# A nanobody against the helix and strand surface of YbeY

A helical tyrosine, flanked by a glutamine and close to nonpolar strand residues, marks the site considered here on endoribonuclease YbeY from Desulfobacterales. The binder is a nanobody, and each trial tests substitutions against the running best, initially the starting design. All structures and changes in binding come from computation rather than measurement.

Target sequence: MDQIQTTARELLNALDKAEAELSLVVTDDEHIAEINRQYLKRSGPTNVIAFPMGDPEFPEVQPELLGDVIISLQTAEKEAVDAGYPVAERFTELLIHGILHLLGYDHETNDADARQMAEKSRVLTDHLKKTNLPENPGQMIAPV

Starting nanobody sequence: EVQLVESGGGLVQAGGSLRLSCVASGITVRYTHMAWYRQPPGNERDWVATIIARPTLYADSVKGRFTVSRDNAKNTLYLQMNSLEPEDTATYYCWDHRNKIWGQGTLVTVSS

Structure prediction before any mutation:
């Protein structure tokens, strides 16, 4: 959780949203399926759900909290294994996707919006690669 | 020091209502991932309801009867319980997911 919270803060900083708050929930397939069922009227689990706190019809109302990003770690793990790449990278992709949705990016309305979101995702991914501190796999505790 | 203190339990007739309160100190309840659990006599704790920043979730057995909410000014999480049934008899606990802290619990007894 601490590494995930650090990653989320780095993303918000890179988006010039350092003062914003984010509700981040990392959960399992059972719980995200329940959210999916109760709020989105869909059956089964999904990888990420975003709930914006603001109302796009009233953009002048600027909430202190951006909203919720809810990720199923179980689905993220399955997708990473199936695609043959690291779970941490898949999780990070889902986190970026959720945060961008909270900020109003959209990939489903038109091609221009989809390209804008994809480019922003790429920029954020590259930023994290420069700022992530590698965990030392041969050490139990990192130095302070 | 994080503390959660539940109150509002008591004896109520079936069909009645109660509102439970969970007053927090050492944390803010605003936007906090919190939940209500209940422990029927002689049983394990069961999930009742969850509140995240925006969505609220309910166990199937309480949907439509119970409502979770919060009052940020009072730093308090609420559980409004309507149409109470004898099966709702339990000690009700407030849970803070981030800090992994339980409250002390408040007893609700629903008589037939």
């Amino acid at each position: 959780m601490d590494q995930i919270q650090t990653t989320a803060r780095e993303l918000l900083n890179a988006l010039d949203k350092a003062e914003a708050e984010l509700s981040l929930v990392v959960t399992d397939d059972e719980h995200i399926a329940e959210i999916n069922r109760q709020y989105l009227k869909r059956s089964g689990p999904t990888n990420v759900i975003a709930f914006p706190m603001g109302d796009p019809e009233f953009p002048e109302v600027q909430p202190e909290l951006l909203g919720d990003v809810i990720i199923s770690l179980q689905t993220a793990e399955k997708e990473a294994v199936d695609a043959g790449y690291p779970v941490a990278e898949r999780f990070t992709e889902l986190l970026i996707h959720g945060i961008l949705h909270l900020l109003g990016y959209d990939h489903e309305t038109n091609d221009a919006d989809a390209r804008q979101m994809a480019e922003k995702s790429r920029v954020l991914t590259d930023h994290l690669k420069k700022t992530n501190l590698p965990e030392n796999p041969g050490q139990m505790i990192a130095p302070v | 020091e994080v503390q959660l203190v539940e109150s509002g339990g008591g004896l109520v007739q079936a069909g009645g209502s109660l509102r439970l309160s969970c007053v927090a100190s050492g944390i803010t309840v605003r936007y906090t991932h919190m939940a209500w659990y209940r422990q029927p006599p002689g049983n394990e704790r069961d999930w009742v309801a969850t509140i995240i920043a925006r969505p609220t979730l309910y166990a199937d057995s309480v949907k439509g009867r119970f409502t979770v909410s919060r009052d940020n000014a009072k730093n308090t999480l609420y559980l409004q319980m309507n149409s109470l049934e004898p099966e709702d008899t339990a000690t009700y606990y407030c849970w803070d997911h981030r800090n992994k802290i339980w409250g002390q619990g408040t007893l609700v007894t629903v008589s037939s």

Numbering is sequential along each chain and follows no antibody scheme. Every substitution is in the binder.

## CDR2 across the strands and helix

Trial 1 combines Ile52Gly and Arg54Ser in CDR2. All told, the variant is predicted to bind the target far more weakly. Arg54 rests against target Phe51 and Met53 and hydrogen bonds to the Pro52 backbone, while Ile52 only grazes the target. The variant has no reliable docking position. Lost reach at 54 or added flexibility at 52 could be responsible.

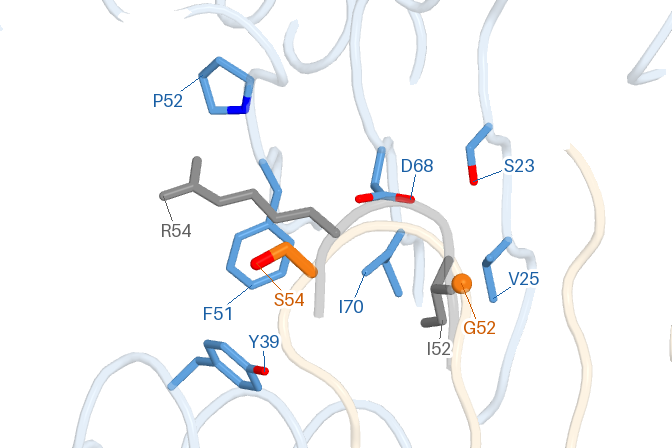
Ile52Gly and Arg54Ser, laid onto the earlier pose near target Val25, Phe51 and Asp68, with old side chains gray, new ones orange and target residues blue. Throughout, dashed lines are the polar contacts of just the one model drawn; a bond that most other predictions lack is treated as absent in the text.

Trial 2 introduces Tyr58Arg, which our calculations indicate is about neutral toward complex formation. Both residues hydrogen bond to target Gln38 through their backbone, which probably explains why the side chain matters little here. The running best is unchanged.

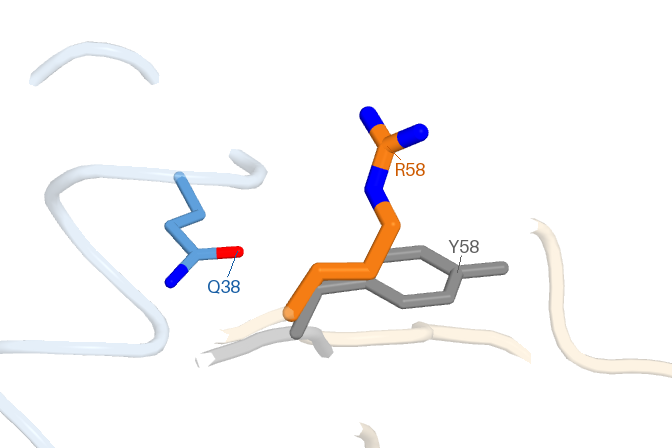
Tyr58Arg beside target Gln38.

Trial 3 pairs Arg54Asn with Thr56Val, and the predicted affinity declines. Asparagine is much shorter than arginine, and valine lacks the hydroxyl with which Thr56 hydrogen bonds to target Tyr39. Either loss might matter, but the variant's placement is too uncertain to tell.

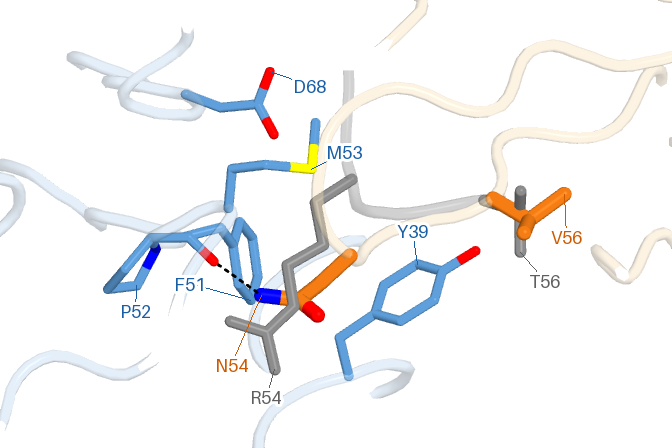
Arg54Asn and Thr56Val near target Tyr39, Phe51 and Asp68.

## The CDR1 edge and the helix face

Trial 4 makes Arg30Ala and Tyr31Lys in CDR1. The variant is predicted to bind more weakly, and its position on the target is unresolved. Arg30 forms a salt bridge with target Glu64, and Tyr31 lies against Leu65. Alanine cannot supply the charge, and lysine may be a poor replacement for the ring.

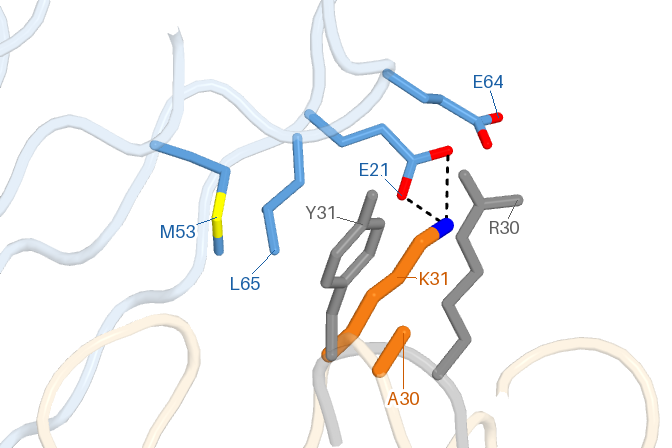
Arg30Ala and Tyr31Lys near target Glu64 and Leu65.

Trial 5 tests Leu57Tyr in CDR2, which the calculations indicate strongly disfavors complex formation. Leu57 nestles among Ile35, Gln38 and Tyr39 of the target helix. No dependable pose emerges with tyrosine, suggesting that its rigid ring fits this space poorly.

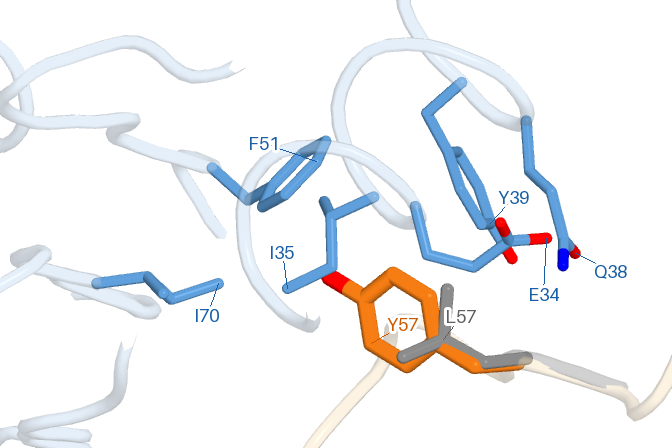
Leu57Tyr, laid onto the earlier pose beside target Ile35, Gln38 and Tyr39.

In trial 6, with Arg30Phe and Tyr31Trp, the predicted affinity falls sharply. The pair removes the charge facing target Glu64 and enlarges the ring beside Leu65. The variant does not dock convincingly, so neither change can be singled out.

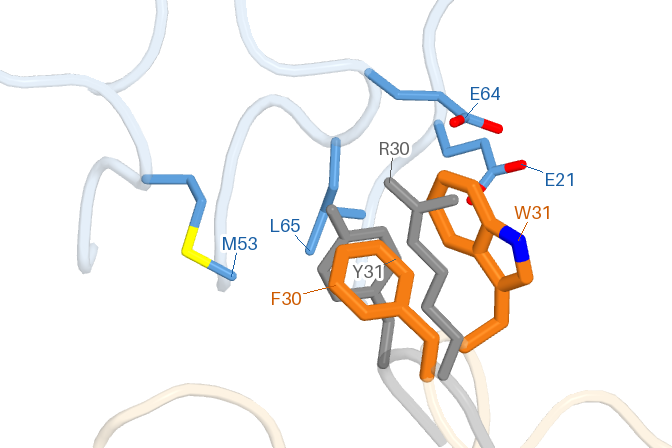
Arg30Phe and Tyr31Trp, laid onto the earlier pose near target Glu64 and Leu65.

Trial 7 joins Tyr31Ile to Arg54Phe. Overall, the variant is predicted to bind more weakly, with no clear pose. Both new residues could in principle make nonpolar contacts, but phenylalanine cannot reproduce the hydrogen bond from Arg54 to the target Pro52 backbone, one possible reason for the decline.

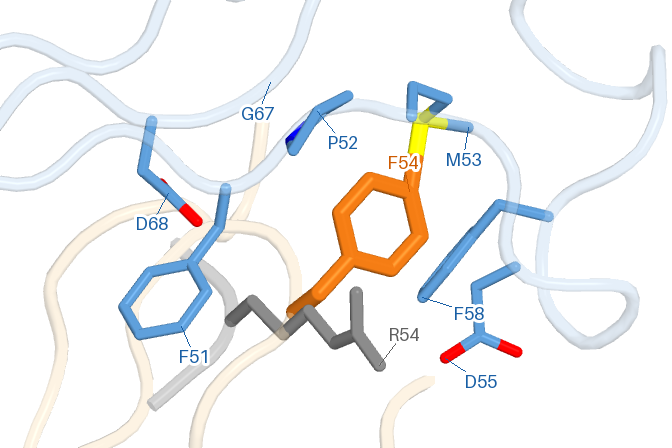
Arg54Phe near target Phe51, Pro52 and Met53.

Trial 8 introduces Leu57Ile, which our calculations indicate favors complex formation. Isoleucine retains the packing against target Ile35, Gln38 and Tyr39 and also reaches Glu34. The two side chains are isomers, so the gain probably reflects shape, with branching nearer the backbone suiting the helix surface. This variant becomes the running best.

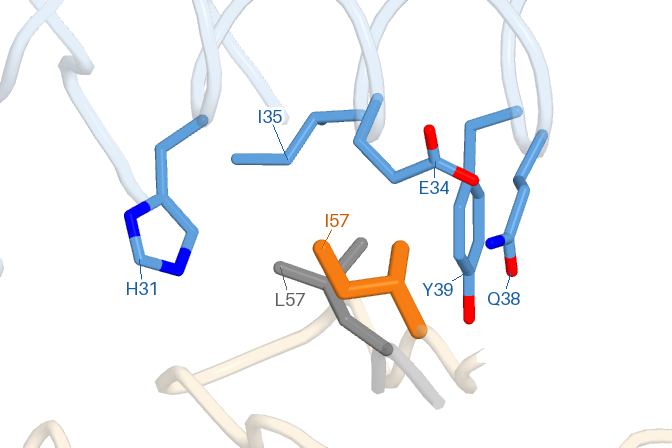
Leu57Ile against target Glu34, Ile35, Gln38 and Tyr39.

For His33Gln, tested in trial 9, the predicted affinity drops steeply. The CDR1 histidine sits against Val25 on a target strand, and the glutamine variant cannot be placed with confidence. In this arrangement, a flexible amide may not replace the packing of the ring.

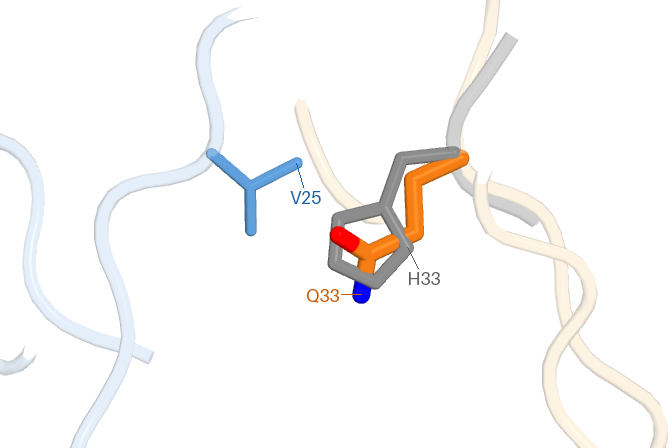
His33Gln, laid onto the earlier pose beside target Val25.

Trial 10 makes Tyr31Arg, and the variant is predicted to bind more weakly. Tyr31 now touches target Met53 as well as Leu65. Arginine keeps Leu65, gives up Met53 and forms a salt bridge with Glu21, as does binder Arg30. However, binder Trp47 loses its packing on target Glu34, while Ile57 loses its packing on Tyr39 and Thr56 its backbone hydrogen bond there. The new charge pairs apparently do not repay the loosened grip on the helix.

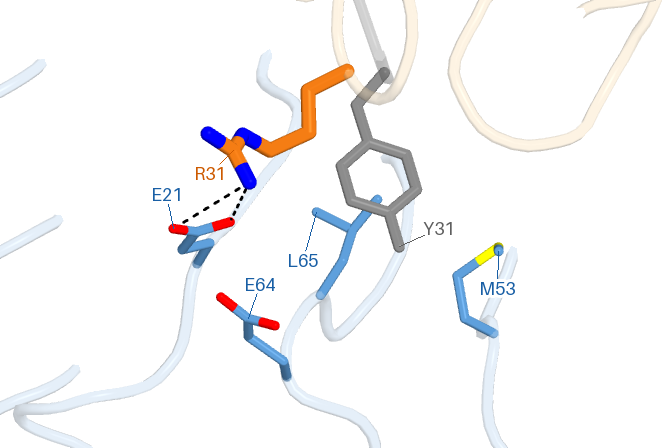
Tyr31Arg near target Glu21, Met53 and Leu65.

## CDR3 and the neighboring loops

Trial 11 combines Ile57Leu with Arg98Asp, which the calculations indicate greatly disfavors complex formation. Reverting to leucine undoes the substitution that reached target Glu34, while Arg98 in CDR3 only brushes Gln5. No reliable pose remains. Because the starting design docks with Leu57, these contacts do not explain so large a loss.

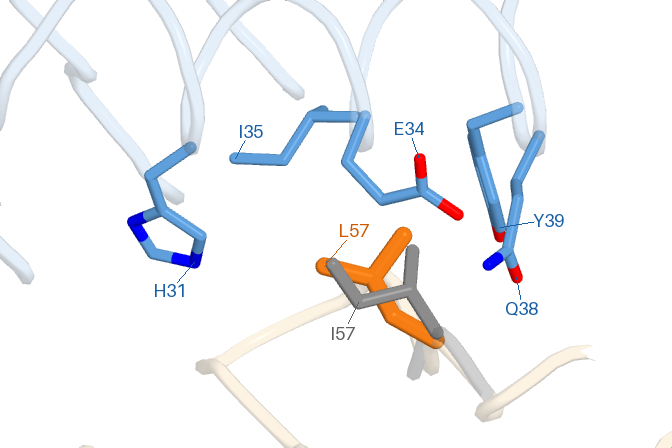
Ile57Leu near target Glu34, Ile35 and Tyr39.

In trial 12, with Ile57Phe and His97Val, the predicted affinity declines markedly and the docking is uncertain. Ile57 fits closely against the helix, whereas His97 makes only glancing contact with target His31 and Val144. A poorly fitting ring at 57 would agree with trial 5, although Val97 may contribute.

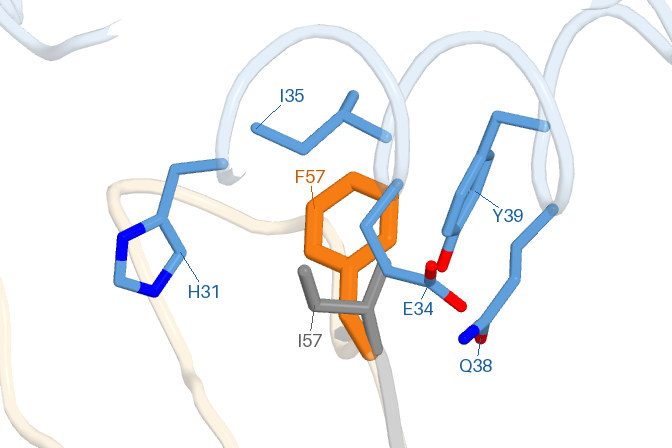
Ile57Phe, laid onto the earlier pose beside target Glu34, Ile35 and Tyr39.

Trial 13 pairs Tyr31Asn with Arg98Phe. All told, the variant is predicted to bind much more weakly. Asparagine offers less surface than tyrosine to target Met53 and Leu65, and phenylalanine replaces a peripheral charge with a nonpolar ring. Without a credible pose, their effects cannot be separated.

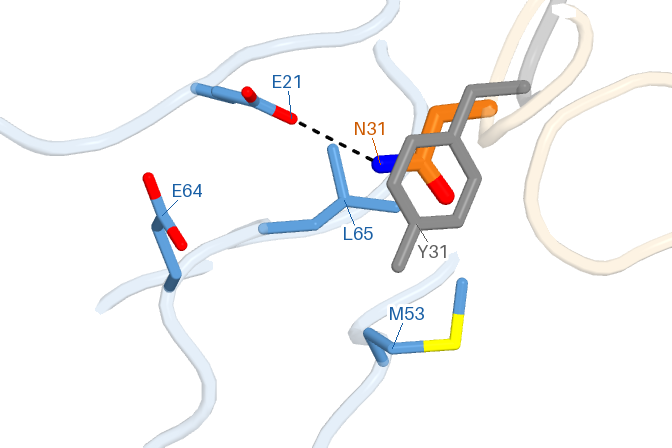
Tyr31Asn near target Met53 and Leu65.

## The nonpolar patch and its rim

Trial 14 combines His33Gln with Pro55Ile, which our calculations indicate strongly favors complex formation. Pro55 contacts target Tyr39 and Phe51. Isoleucine keeps both and extends to Ile35, Phe58 and Ile70, apparently filling a nonpolar patch between helix, strands and loop. Gln33 leaves target Val25 and only skims His31 and Pro143.

The nanobody also shifts. Arg54 gains a hydrogen bond to the target Phe51 backbone and packing against Phe58 and Leu65. The Arg30 salt bridge to target Glu64, the Tyr31 contact with Leu65 and the Ala53 backbone bond to Asp68 all disappear. Since His33Gln alone fares badly on the same running best, Ile55 appears to make the difference, though it is never tested without Gln33. Both substitutions are carried forward.

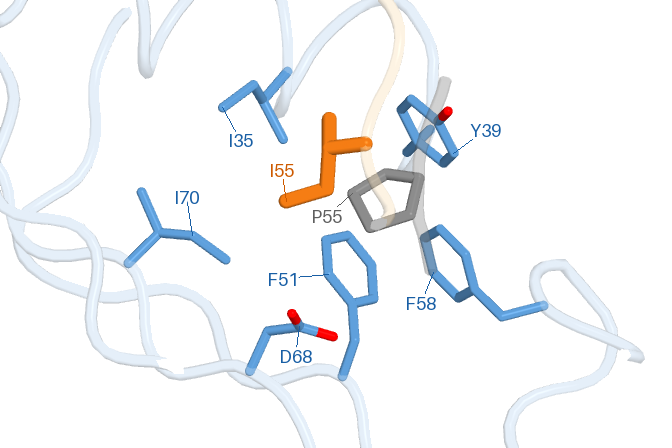
Pro55Ile among target Ile35, Tyr39, Phe51, Phe58 and Ile70.

In trial 15, with Tyr31Ile and Ile57Tyr, the predicted affinity falls substantially and no trustworthy pose is found. Tyr31 no longer has a stable target contact, whereas Ile57 still lies along the helix from Glu34 to Tyr39. The ring at 57 is thus the likelier cause, consistent with the earlier aromatic replacements.

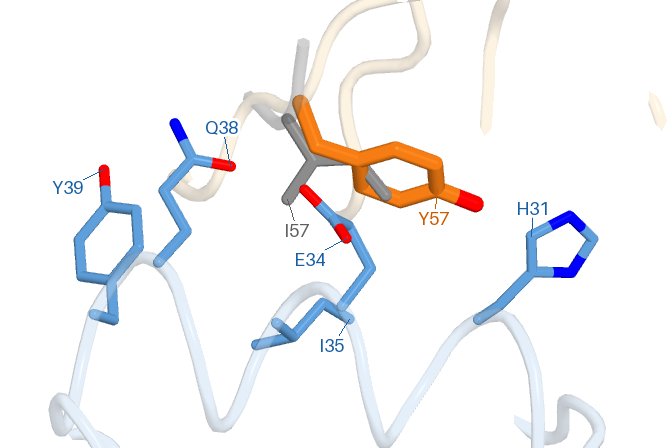
Ile57Tyr near target Glu34, Ile35, Gln38 and Tyr39.

Trial 16 makes Tyr31His and Arg98Asp, and the variant is predicted to bind more strongly. Neither new residue contacts the target consistently, and the faint contacts of Arg98 with target Met1 and Ala142 lapse. Elsewhere, Gln33 gains hydrogen bonds to target Thr27 and the Val26 backbone, and Ile52 settles against target His31. The benefit seems indirect and cannot be assigned to either substitution. This variant becomes the running best.

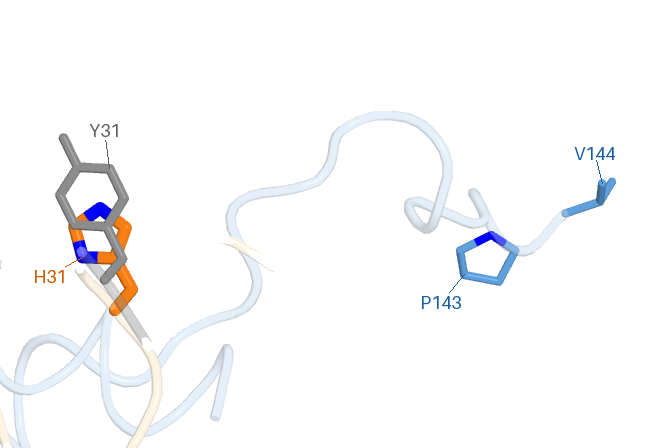
Tyr31His with target Pro143 and Val144.

Trial 17 pairs Thr50Arg with Tyr58Lys in CDR2, which the calculations indicate heavily disfavors complex formation, leaving the pose undefined. Thr50 sits against target His31, where a long, charged arginine may not fit. Position 58 binds target Gln38 through its backbone and tolerates arginine in trial 2, so suspicion falls mainly on position 50.

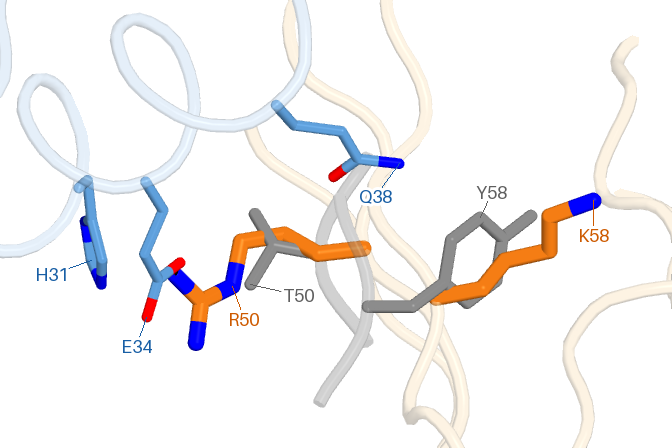
Thr50Arg and Tyr58Lys near target His31, Glu34 and Gln38.

In trial 18, with Arg54Asn and Ile55Val, the predicted affinity declines greatly. Arg54 hydrogen bonds to the target backbone at Phe51, Pro52 and Met53, packs against Phe58 and Leu65, and forms a salt bridge with Asp68. Asparagine manages only a hydrogen bond to Asp68. Valine holds target Ile35, Tyr39 and Phe51 but loses Phe58 and Ile70, while Gln33 picks up Val25. Both shorter side chains give up contacts, and both may contribute to the loss.

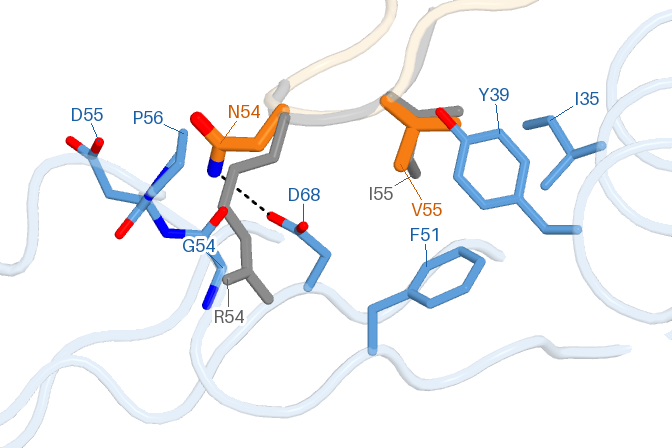
Arg54Asn and Ile55Val near target Ile35, Tyr39, Phe51 and Asp68.

## The assembled interface

The best design overall is that of trial 16, carrying Tyr31His, His33Gln, Pro55Ile, Leu57Ile and Arg98Asp. It has a confidently modelled interface and is predicted to bind far more strongly than the starting design.

Final nanobody sequence: EVQLVESGGGLVQAGGSLRLSCVASGITVRHTQMAWYRQPPGNERDWVATIIARITIYADSVKGRFTVSRDNAKNTLYLQMNSLEPEDTATYYCWDHDNKIWGQGTLVTVSS

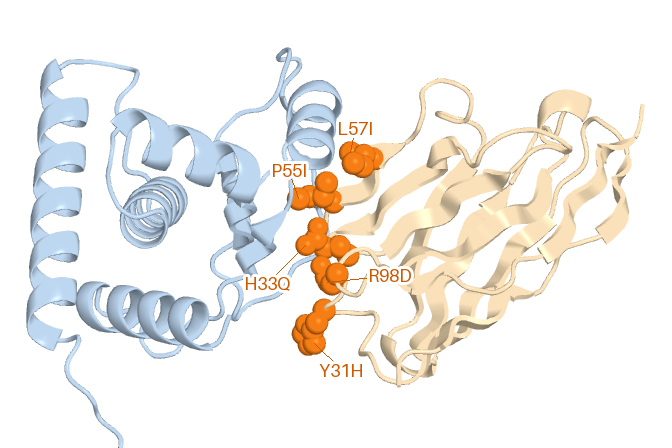
The final complex, with the target pale blue, the binder pale orange and side chains that differ from the start shown as orange spheres.

The predictions favor an interface centered on CDR2, with branched aliphatic residues at binder positions 55 and 57. Ile55 covers target Ile35, Tyr39, Phe51, Phe58 and Ile70, while Ile57 follows the helix. They also favor arginine at 54, long enough to pack against target Phe58 and Leu65 while bonding to nearby backbone and Asp68. Every variant that replaces it fares worse, although each carries another substitution too.

Around this core, binder Thr56 and Tyr58 make backbone hydrogen bonds to target Tyr39 and Gln38, and Thr50, Ile52 and His97 pack against target His31. Binder His97 also hydrogen bonds to target Asp28, while in the framework Trp47 meets Glu34 and Asp60 pairs with Arg37. Binder Gln33 bonds to target Val26 and Thr27, but is favored only alongside Ile55.

The predictions argue against aromatic rings at 57 and, less certainly, against shortening 54 and 55 or placing a long, charged side chain at 50. They also caution against gaining peripheral salt bridges at the expense of contact with the helix that bears target Tyr39.